# Mutating a minibinder against a CBS domain-containing protein

Our target is a CBS domain-containing protein from Gammaproteobacteria.

Target sequence: MMLAANSRQNGGKTMSTWTDINVGEVMISLDQTPKTTSRTLLKVALEVMDSKRLGIVCITGDDGGLQGIITDGDIRRMLTRVQKPIAALLSDDVINHAMTSPTTVTKDMSLKEAIGIMGQKQVWDLPVVTSDGTIEGLLHLHPAIKALMKDFSND

Starting minibinder: MKEIIETLLRLMEKFEEEREELYKELKERAKNDPDFDAEAFNKAMLEYQKKDNKRIWKYLDELLKEL

Co-folded model of the target and the binder:
Amino acid sequence: MMLAANSRQNGGKTMSTWTDINVGEVMISLDQTPKTTSRTLLKVALEVMDSKRLGIVCITGDDGGLQGIITDGDIRRMLTRVQKPIAALLSDDVINHAMTSPTTVTKDMSLKEAIGIMGQKQVWDLPVVTSDGTIEGLLHLHPAIKALMKDFSND
Amino acid sequence: MKEIIETLLRLMEKFEEEREELYKELKERAKNDPDFDAEAFNKAMLEYQKKDNKRIWKYLDELLKEL
Repeated sequence: MMLAANSRQNGGKTMSTWTDINVGEVMISLDQTPKTTSRTLLKVALEVMDSKRLGIVCITGDDGGLQGIITDGDIRRMLTRVQKPIAALLSDDVINHAMTSPTTVTKDMSLKEAIGIMGQKQVWDLPVVTSDGTIEGLLHLHPAIKALMKDFSND
Repeated sequence: MKEIIETLLRLMEKFEEEREELYKELKERAKNDPDFDAEAFNKAMLEYQKKDNKRIWKYLDELLKEL
């Protein structure tokens, strides 16, 4: 808990600390976030995942509303479980294989709280959405933890 | 706390590197080996990744206790 740090607000600036870092400061930007639309084939979603070198793709409506996610772990589990030919599987709509109620965060959420959620859910990635569910980016665990290290680099 | 963060970063880098190597192997063998058993390979990868992730979640839990 921060006491009203009134005496520390010299010069009218608000300084970011590792406890004050927000999701928006470390999230992967929207244009770099692996994403595709709900009517896209699973094959295309996998190509997007591969090209962005992240183990997730966000699935959106035409309006940018988040409808689900699929991860490389989900794909691997599907390959061991589904009994149709791989070509048929890759030709299915991606939304039919997605997690449609993913946990999300907002860009104004504190990084500490968001990392807490990632640890509780044991996930590498959380989609970042507006209050009405429009995708804004992706919080990835690695850069989130790296951001905490920034405060220790000067010892 | 710095040591926990450094350990987490090292574990995550190792995990991400191993994942990339396994994807590379999957793509190469799927292209070049008609006898390649993708199902068995993916099962082994899931178990391997689960084991590595346990250490990451342990250290993340320790970090969260200090935050």

Every structure and outcome here is computed rather than measured, with effects on binding inferred from models of the complex.

## Step 1: L64N

We begin near the end of the binder's second helix, where Leu64 rests against the target's Ile115 and Gly116. With asparagine there, the modelled interface improves.

Asn64 still touches Ile115 and also hydrogen-bonds to its backbone, something a leucine side chain cannot do. That bond probably explains the gain, and L64N enters the baseline.

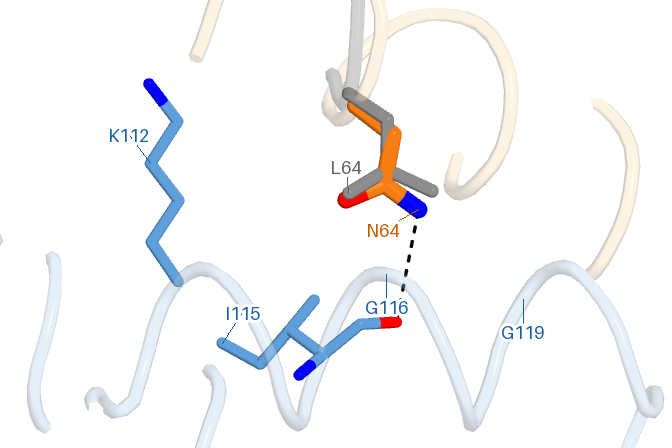
L64N beside target Ile115 and Gly116, with the old side chain in gray, the new one in orange and target residues in blue. Each close-up shows one of several predicted models, with close polar atoms joined by dashes; a bond that most other predictions lack is treated as absent in the text.

## Step 2: L60Q

One turn back, binder Leu60 lies against the target's Gly119 and Leu141. Make it glutamine, and predicted affinity is much lower.

Gln60 gives up that packing and hydrogen-bonds to the backbone of target Ile115, while binder Asn64 loses its own bond there. We seem to have traded away a nonpolar contact just to relocate a hydrogen bond. We keep leucine.

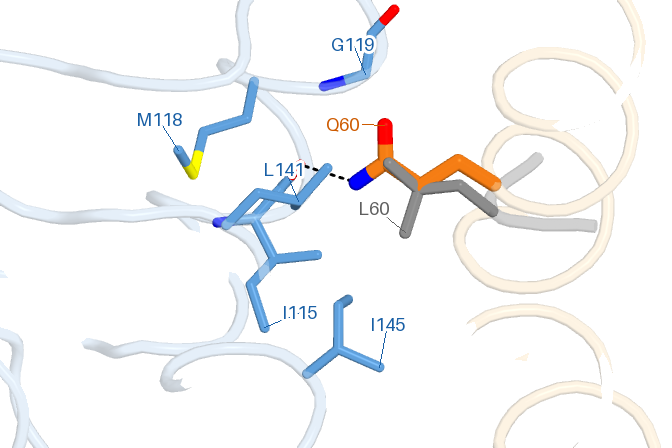
L60Q with target Ile115, Gly119 and Leu141.

## Step 3: E16K and L63R

Glu16, on the binder's first helix, touches target Trp124 and hydrogen-bonds to His140 and His142. Binder Leu63 only grazes target Ile145 and Leu148. Changing them to lysine and arginine, respectively, is computed to be strongly unfavorable.

The variant cannot be placed reliably on the target, so there are no new contacts to read. Losing the acidic partner of the histidines is a plausible cause, but Arg63 may contribute. Neither mutation stays.

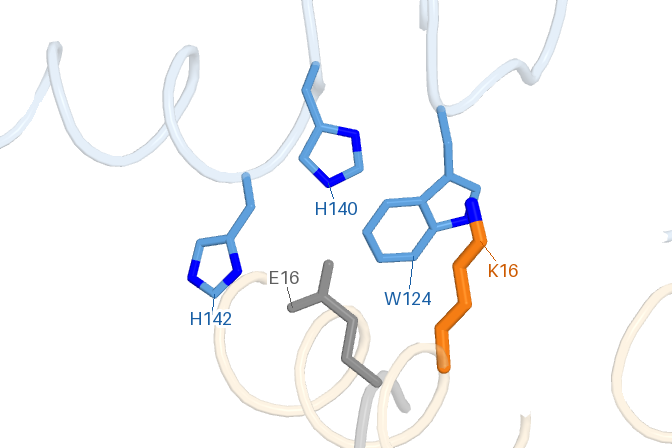
E16K near target Trp124, His140 and His142, with the variant superimposed on the earlier design's pose.

## Step 4: K2I and W57F

Binder Lys2, which leans on target Met149 and Phe152, becomes isoleucine. Binder Trp57, set against target Gln122, Val123, Trp124 and Leu141, becomes phenylalanine. Predicted binding is essentially unchanged.

Both replacements keep the same partners, suggesting that nonpolar surface does much of the work at these positions. The baseline stands.

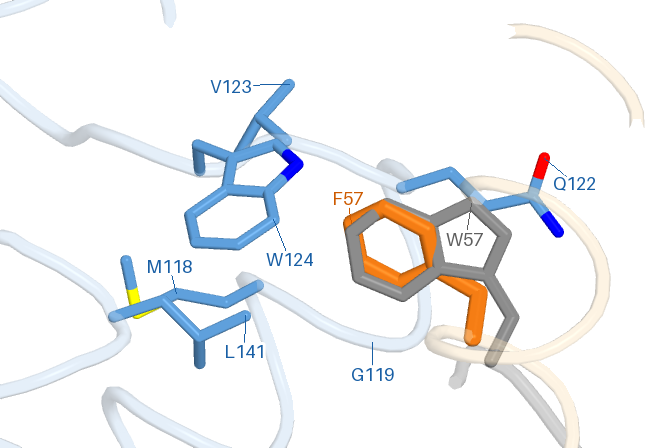
W57F among target Gln122, Val123, Trp124 and Leu141.

## Step 5: W57I

Now we put isoleucine in place of binder Trp57, facing that same target patch from Gln122 to Trp124, plus Leu141. The design ranks far lower.

No dependable model of the complex emerges. Since phenylalanine was tolerated, the patch probably needs a broad aromatic face that a short, branched side chain cannot supply. Tryptophan remains.

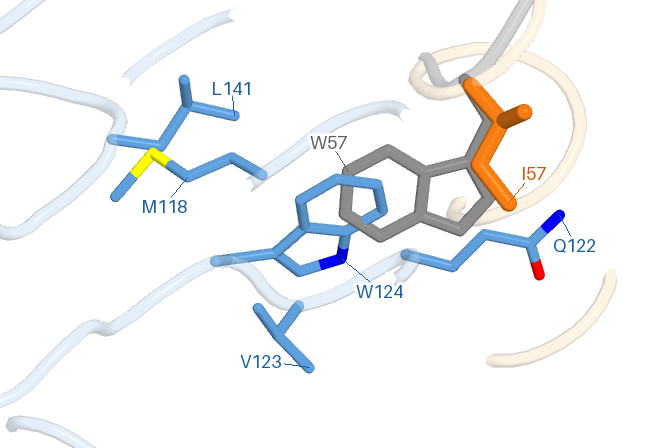
W57I with target Gln122, Val123, Trp124 and Leu141.

## Step 6: W57F

What about phenylalanine alone in place of binder Trp57, the partner of target Gln122, Val123, Trp124 and Leu141? The modelled interface holds about level.

Phe57 misses Leu141 but covers the other residues, which is apparently enough in this setting. We do not adopt it.

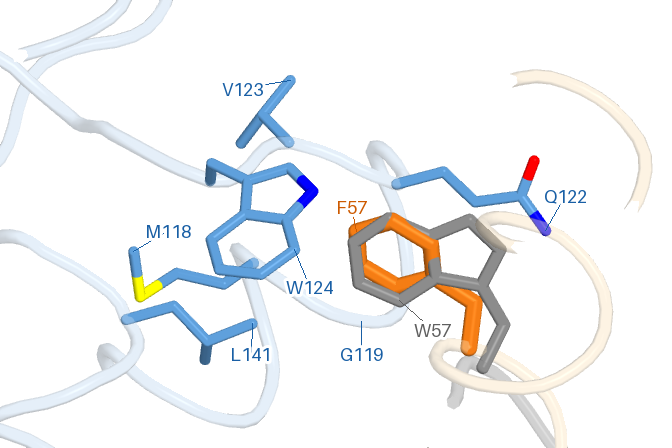
W57F beside target Gln122, Val123, Trp124 and Leu141.

## Step 7: Y23R and K27R

On the binder's first helix, Tyr23 sits against target Asp72, and Lys27 forms a salt bridge with target Asp50. Both become arginine, and predicted affinity is higher.

Arg27 preserves the bridge to Asp50. Arg23 forms one with Asp72, packs against target Met49 and Asp50, and hydrogen-bonds to the backbone of target Leu54, although binder Arg19 loses its bridge to Asp72. Long, positive side chains seem to suit this acidic patch. We cannot divide the credit, and both mutations join the baseline.

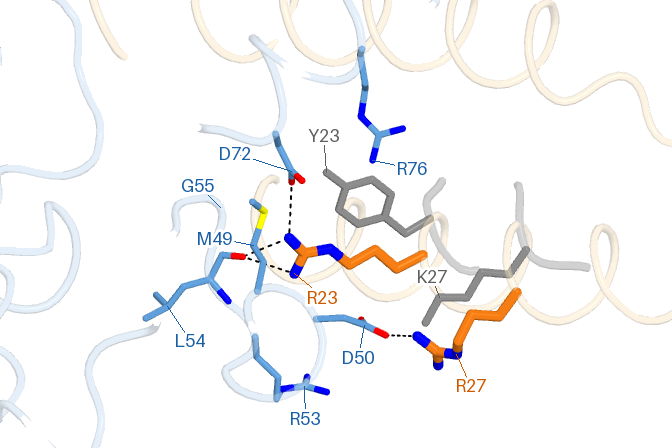
Y23R and K27R with target Met49, Asp50, Leu54 and Asp72.

## Step 8: W57F

In this baseline, binder Trp57 touches target Gln122, Val123 and Trp124, but no longer Leu141. We substitute phenylalanine, and predicted binding is reduced.

Phe57 keeps those contacts and reaches Leu141, so local packing does not explain the drop. Farther away, binder Arg19 and Arg23 lose their contacts with target Leu54, perhaps because the binder sits a little differently. A mutation's effect can depend on its background. Trp57 stays.

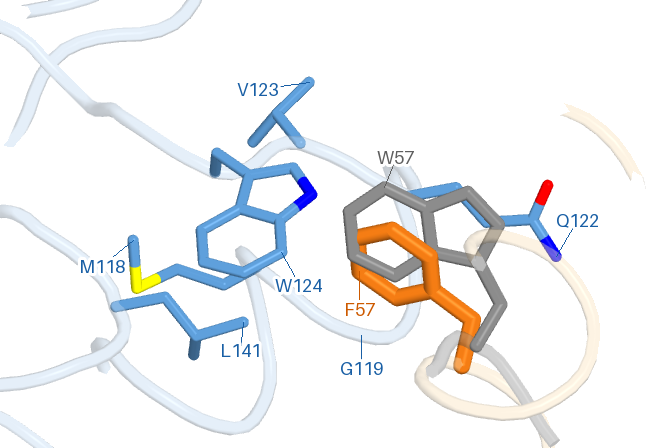
W57F against target Gln122, Val123, Trp124 and Leu141.

## Step 9: R23H and L67E

Binder Arg23, which engages target Met49, Asp50, Leu54 and Asp72, becomes histidine. The binder's terminal Leu67, lying on target Trp18 and Lys112, becomes glutamate. The modelled interface deteriorates sharply.

His23 touches Asp72 and hydrogen-bonds to target Arg76, but lacks arginine's salt bridge and backbone bond. Glu67 still touches Lys112, and swaps packing on Trp18 for a hydrogen bond. Either exchange could be costly, and we discard both.

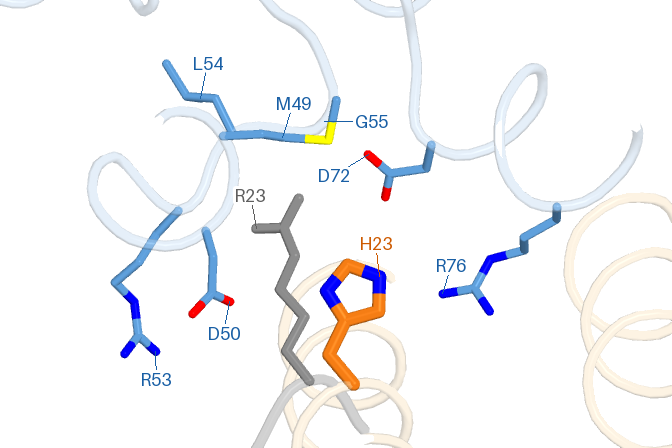
R23H with target Asp50, Leu54, Asp72 and Arg76.

## Step 10: F15A

Phe15, on the binder's first helix, rests on target Trp124. Trimming it to alanine is computed to be unfavorable.

Ala15 still touches Trp124, but a methyl group presumably covers much less of the ring. Binder Arg19 also loses its contacts with target Arg53 and Leu54. We keep phenylalanine.

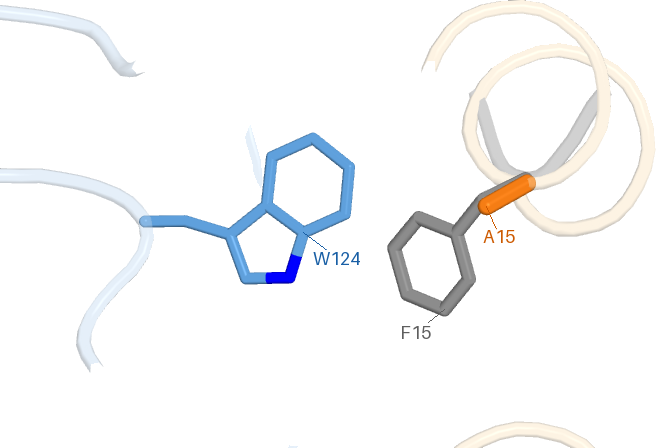
F15A beside target Trp124.

## Step 11: R19Y and R23T

Binder Arg19 hydrogen-bonds to the backbone of target Arg53 and touches Leu54, while binder Arg23 engages target Met49, Asp50, Leu54 and Asp72. With tyrosine at 19 and threonine at 23, the design ranks lower.

Tyr19 packs against and hydrogen-bonds to Asp72, whereas Thr23 makes no lasting contact with the target. Losing both charges and both backbone bonds probably outweighs what tyrosine adds, so the arginines remain.

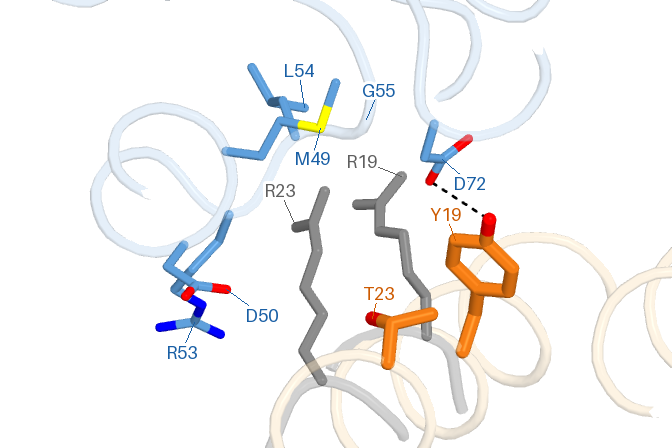
R19Y and R23T with target Asp50, Arg53, Leu54 and Asp72.

## Step 12: M45F

On the binder's second helix, Met45 touches target Arg76. When it becomes phenylalanine, predicted binding is improved.

Yet Phe45 has no consistent contact with the target. Instead, binder Glu39 now meets target Leu79 and Ile86, and binder Lys43 also meets Leu79. The ring may act indirectly, by changing how this helix settles. M45F goes into the baseline.

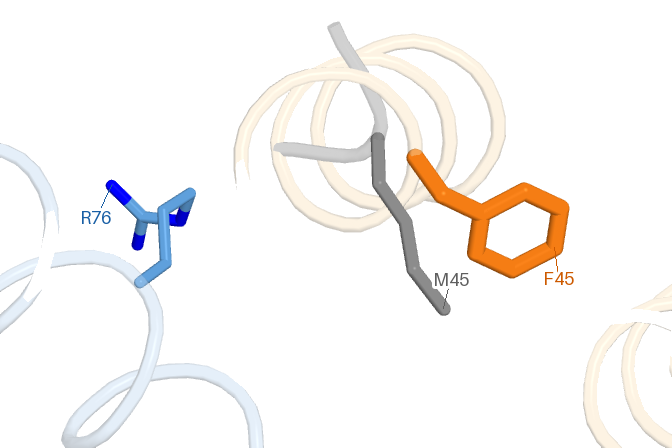
M45F near target Arg76.

## Step 13: M12L

Binder Met12 nestles among the target's Trp124, Leu141, His142 and Ile145. With leucine in its place, predicted affinity is far lower.

Leu12 touches all the same residues, so its partners alone do not explain the loss. Flexible, unbranched methionine may fit where a branched side chain nudges the helix; binder Arg19 does shift away from target Arg53 and Leu54. We retain methionine.

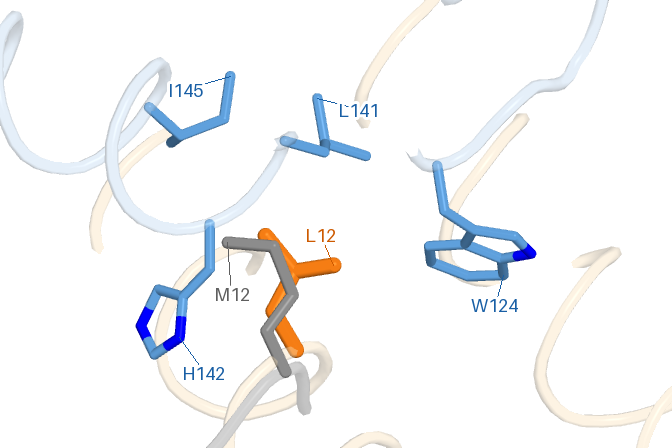
M12L among target Trp124, Leu141, His142 and Ile145.

## Step 14: M12I and R23H

Here isoleucine replaces binder Met12 among target Trp124, Leu141, His142 and Ile145. Histidine replaces binder Arg23, which now bridges target Asp50 and Asp72 and bonds to the Leu54 backbone. The modelled interface deteriorates.

Ile12 keeps methionine's partners, while His23 has only a hydrogen bond to target Arg76. Branching at 12 and lost salt bridges at 23 are both plausible causes. Neither mutation is carried forward.

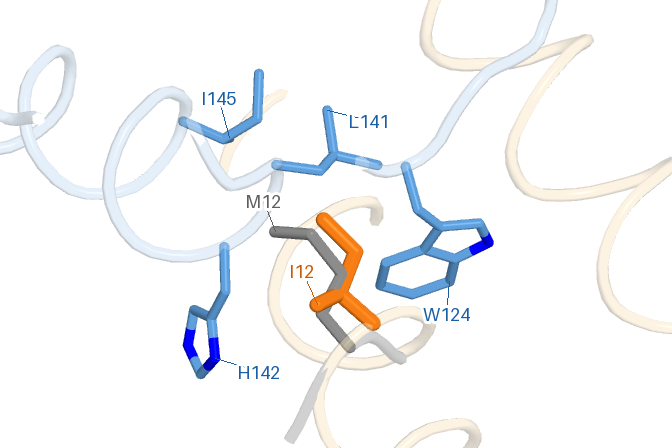
M12I with target Trp124, Leu141, His142 and Ile145.

## Step 15: I5M and K50Q

Binder Ile5, against target Leu148, Met149 and Phe152, becomes methionine. Binder Lys50, touching the like-charged target Arg76, becomes glutamine. The design ranks about the same.

Met5 keeps those partners and adds target Ile145, while Gln50 touches Arg76 without the charge repulsion. Both look helpful on paper, but their effects may be small or may cancel. The baseline stays put.

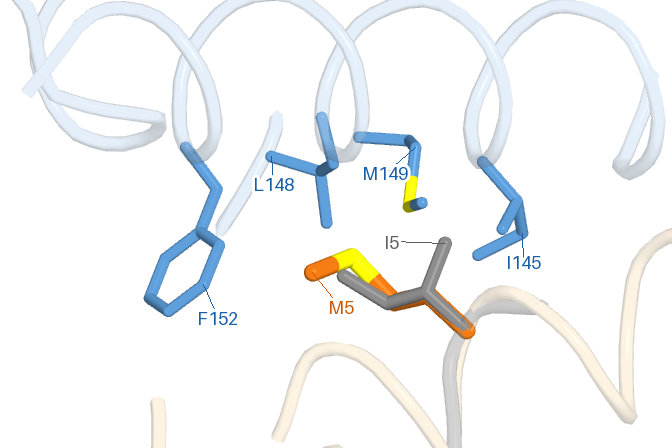
I5M with target Ile145, Leu148, Met149 and Phe152.

## Step 16: M1L and E16Y

We change binder Met1, which touches target Phe152, to leucine. We also change binder Glu16, which touches target Trp124 and His142 and hydrogen-bonds to His140 and His142, to tyrosine. Predicted binding is greatly reduced.

Leu1 still meets Phe152. Tyr16 packs against Trp124 and both histidines but bonds only to His140, and binder Glu20 loses its salt bridge with target Arg53. As in step 3, removing the glutamate is the likelier cause, though it is not isolated. We drop both mutations.

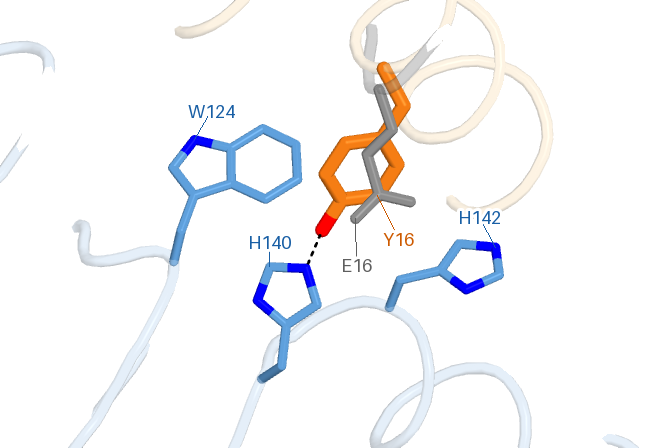
E16Y beside target Trp124, His140 and His142.

## Step 17: N42S and W57F

Binder Asn42, against target Leu79, becomes serine, and binder Trp57, against target Gln122, Val123 and Trp124, becomes phenylalanine. Predicted affinity hardly moves.

Ser42 only brushes Leu79, while Phe57 keeps tryptophan's partners and adds target Leu141. An aromatic ring again seems adequate at 57, though the two mutations could offset each other. We take neither.

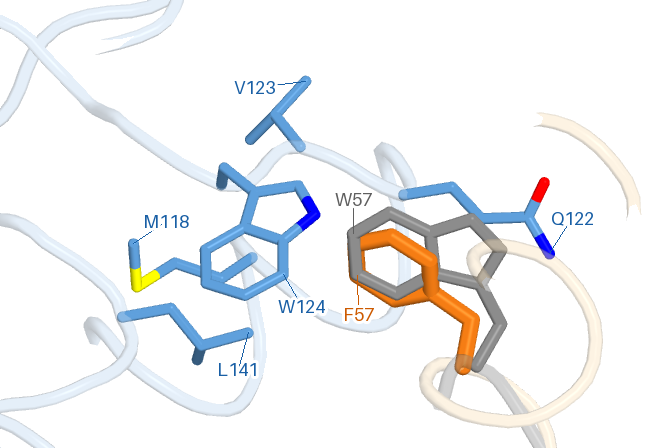
W57F with target Gln122, Val123, Trp124 and Leu141.

## Step 18: L9D

Leu9, on the binder's first helix, lies against target Ile145 and Lys146. Aspartate here is computed to be highly unfavorable.

Asp9 hydrogen-bonds to target His142 and touches Met149, but leaves both former partners. Binder Lys2 also loses target Met149 and Phe152. The new bonding probably cannot pay for putting a charge into a largely nonpolar seam, and leucine stays.

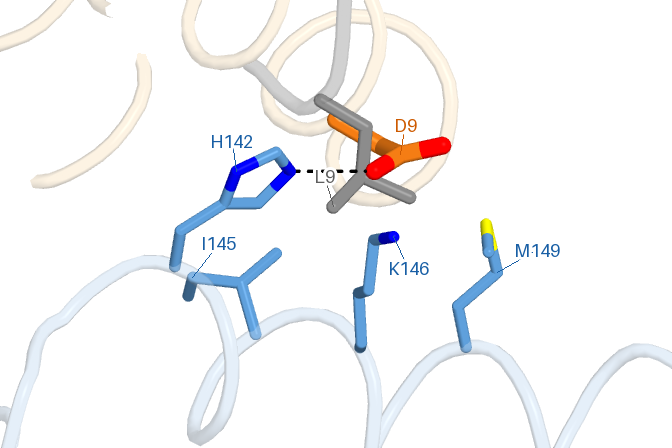
L9D with target His142, Ile145, Lys146 and Met149.

## Step 19: K2M

Binder Lys2 leans on target Met149 and Phe152. With methionine there, the design ranks much lower.

Met2 keeps only Phe152, and at the far end of the interface, binder Glu39 loses target Leu79 and Ile86. Isoleucine was tolerated here in step 4, so losing the charge is not an obvious explanation, and the contacts leave the size of the drop unexplained. We keep lysine.

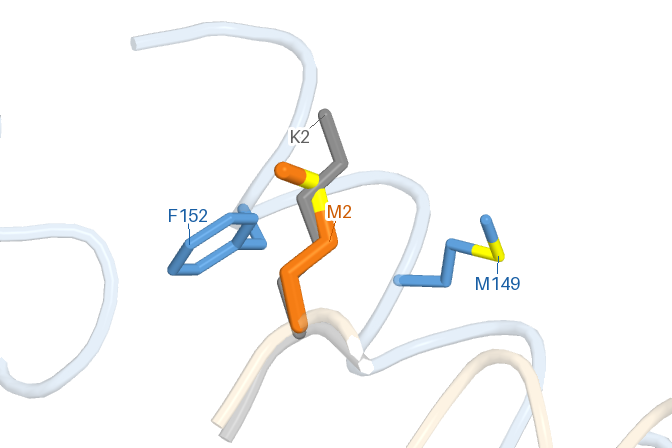
K2M beside target Met149 and Phe152.

## The resulting design

The best design is the baseline from step 12, carrying Y23R, K27R, M45F and L64N. It ranks far higher than the starting minibinder, and its interface is predicted with confidence.

Final sequence: MKEIIETLLRLMEKFEEEREELRKELRERAKNDPDFDAEAFNKAFLEYQKKDNKRIWKYLDELNKEL

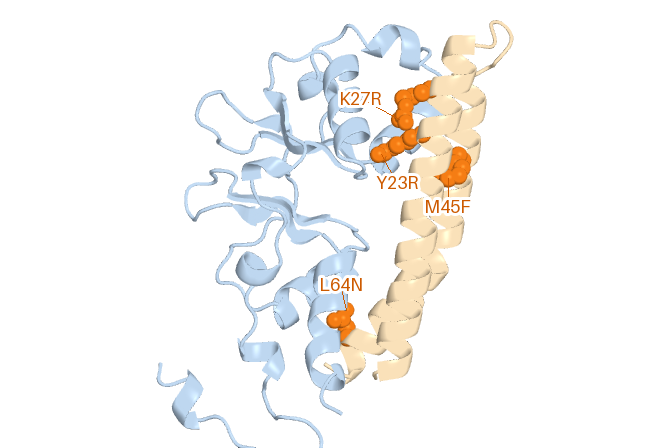
The whole final complex, with the target in pale blue, the binder in pale orange and side chains that differ from the start as orange spheres.

## What this target wants from a binder

The predictions favor nonpolar coverage of the target's Trp124, Leu141 and the helix running through Ile145. On the binder, that means leucine at 9 and 60, methionine at 12, phenylalanine at 15 and an aromatic ring at 57, where tryptophan is the most dependable.

Around that core, they favor well-placed polar groups: binder Glu16 facing target His140 and His142, arginines at binder positions 19, 23 and 27 along the target's Asp50, Arg53, Leu54 and Asp72, and binder Asn64 bonding to the backbone of target Ile115. The evidence for glutamate and the arginines comes from paired mutations. Phenylalanine at binder position 45 also helps in the models, apparently indirectly.

On the binder, the predictions argue against polar replacements at 9 and 60, branching at 12, small or nonaromatic side chains at 15 and 57, methionine at 2, and giving up the charges at 16 and 23. A new hydrogen bond looks most useful when the packing and bonds around it survive.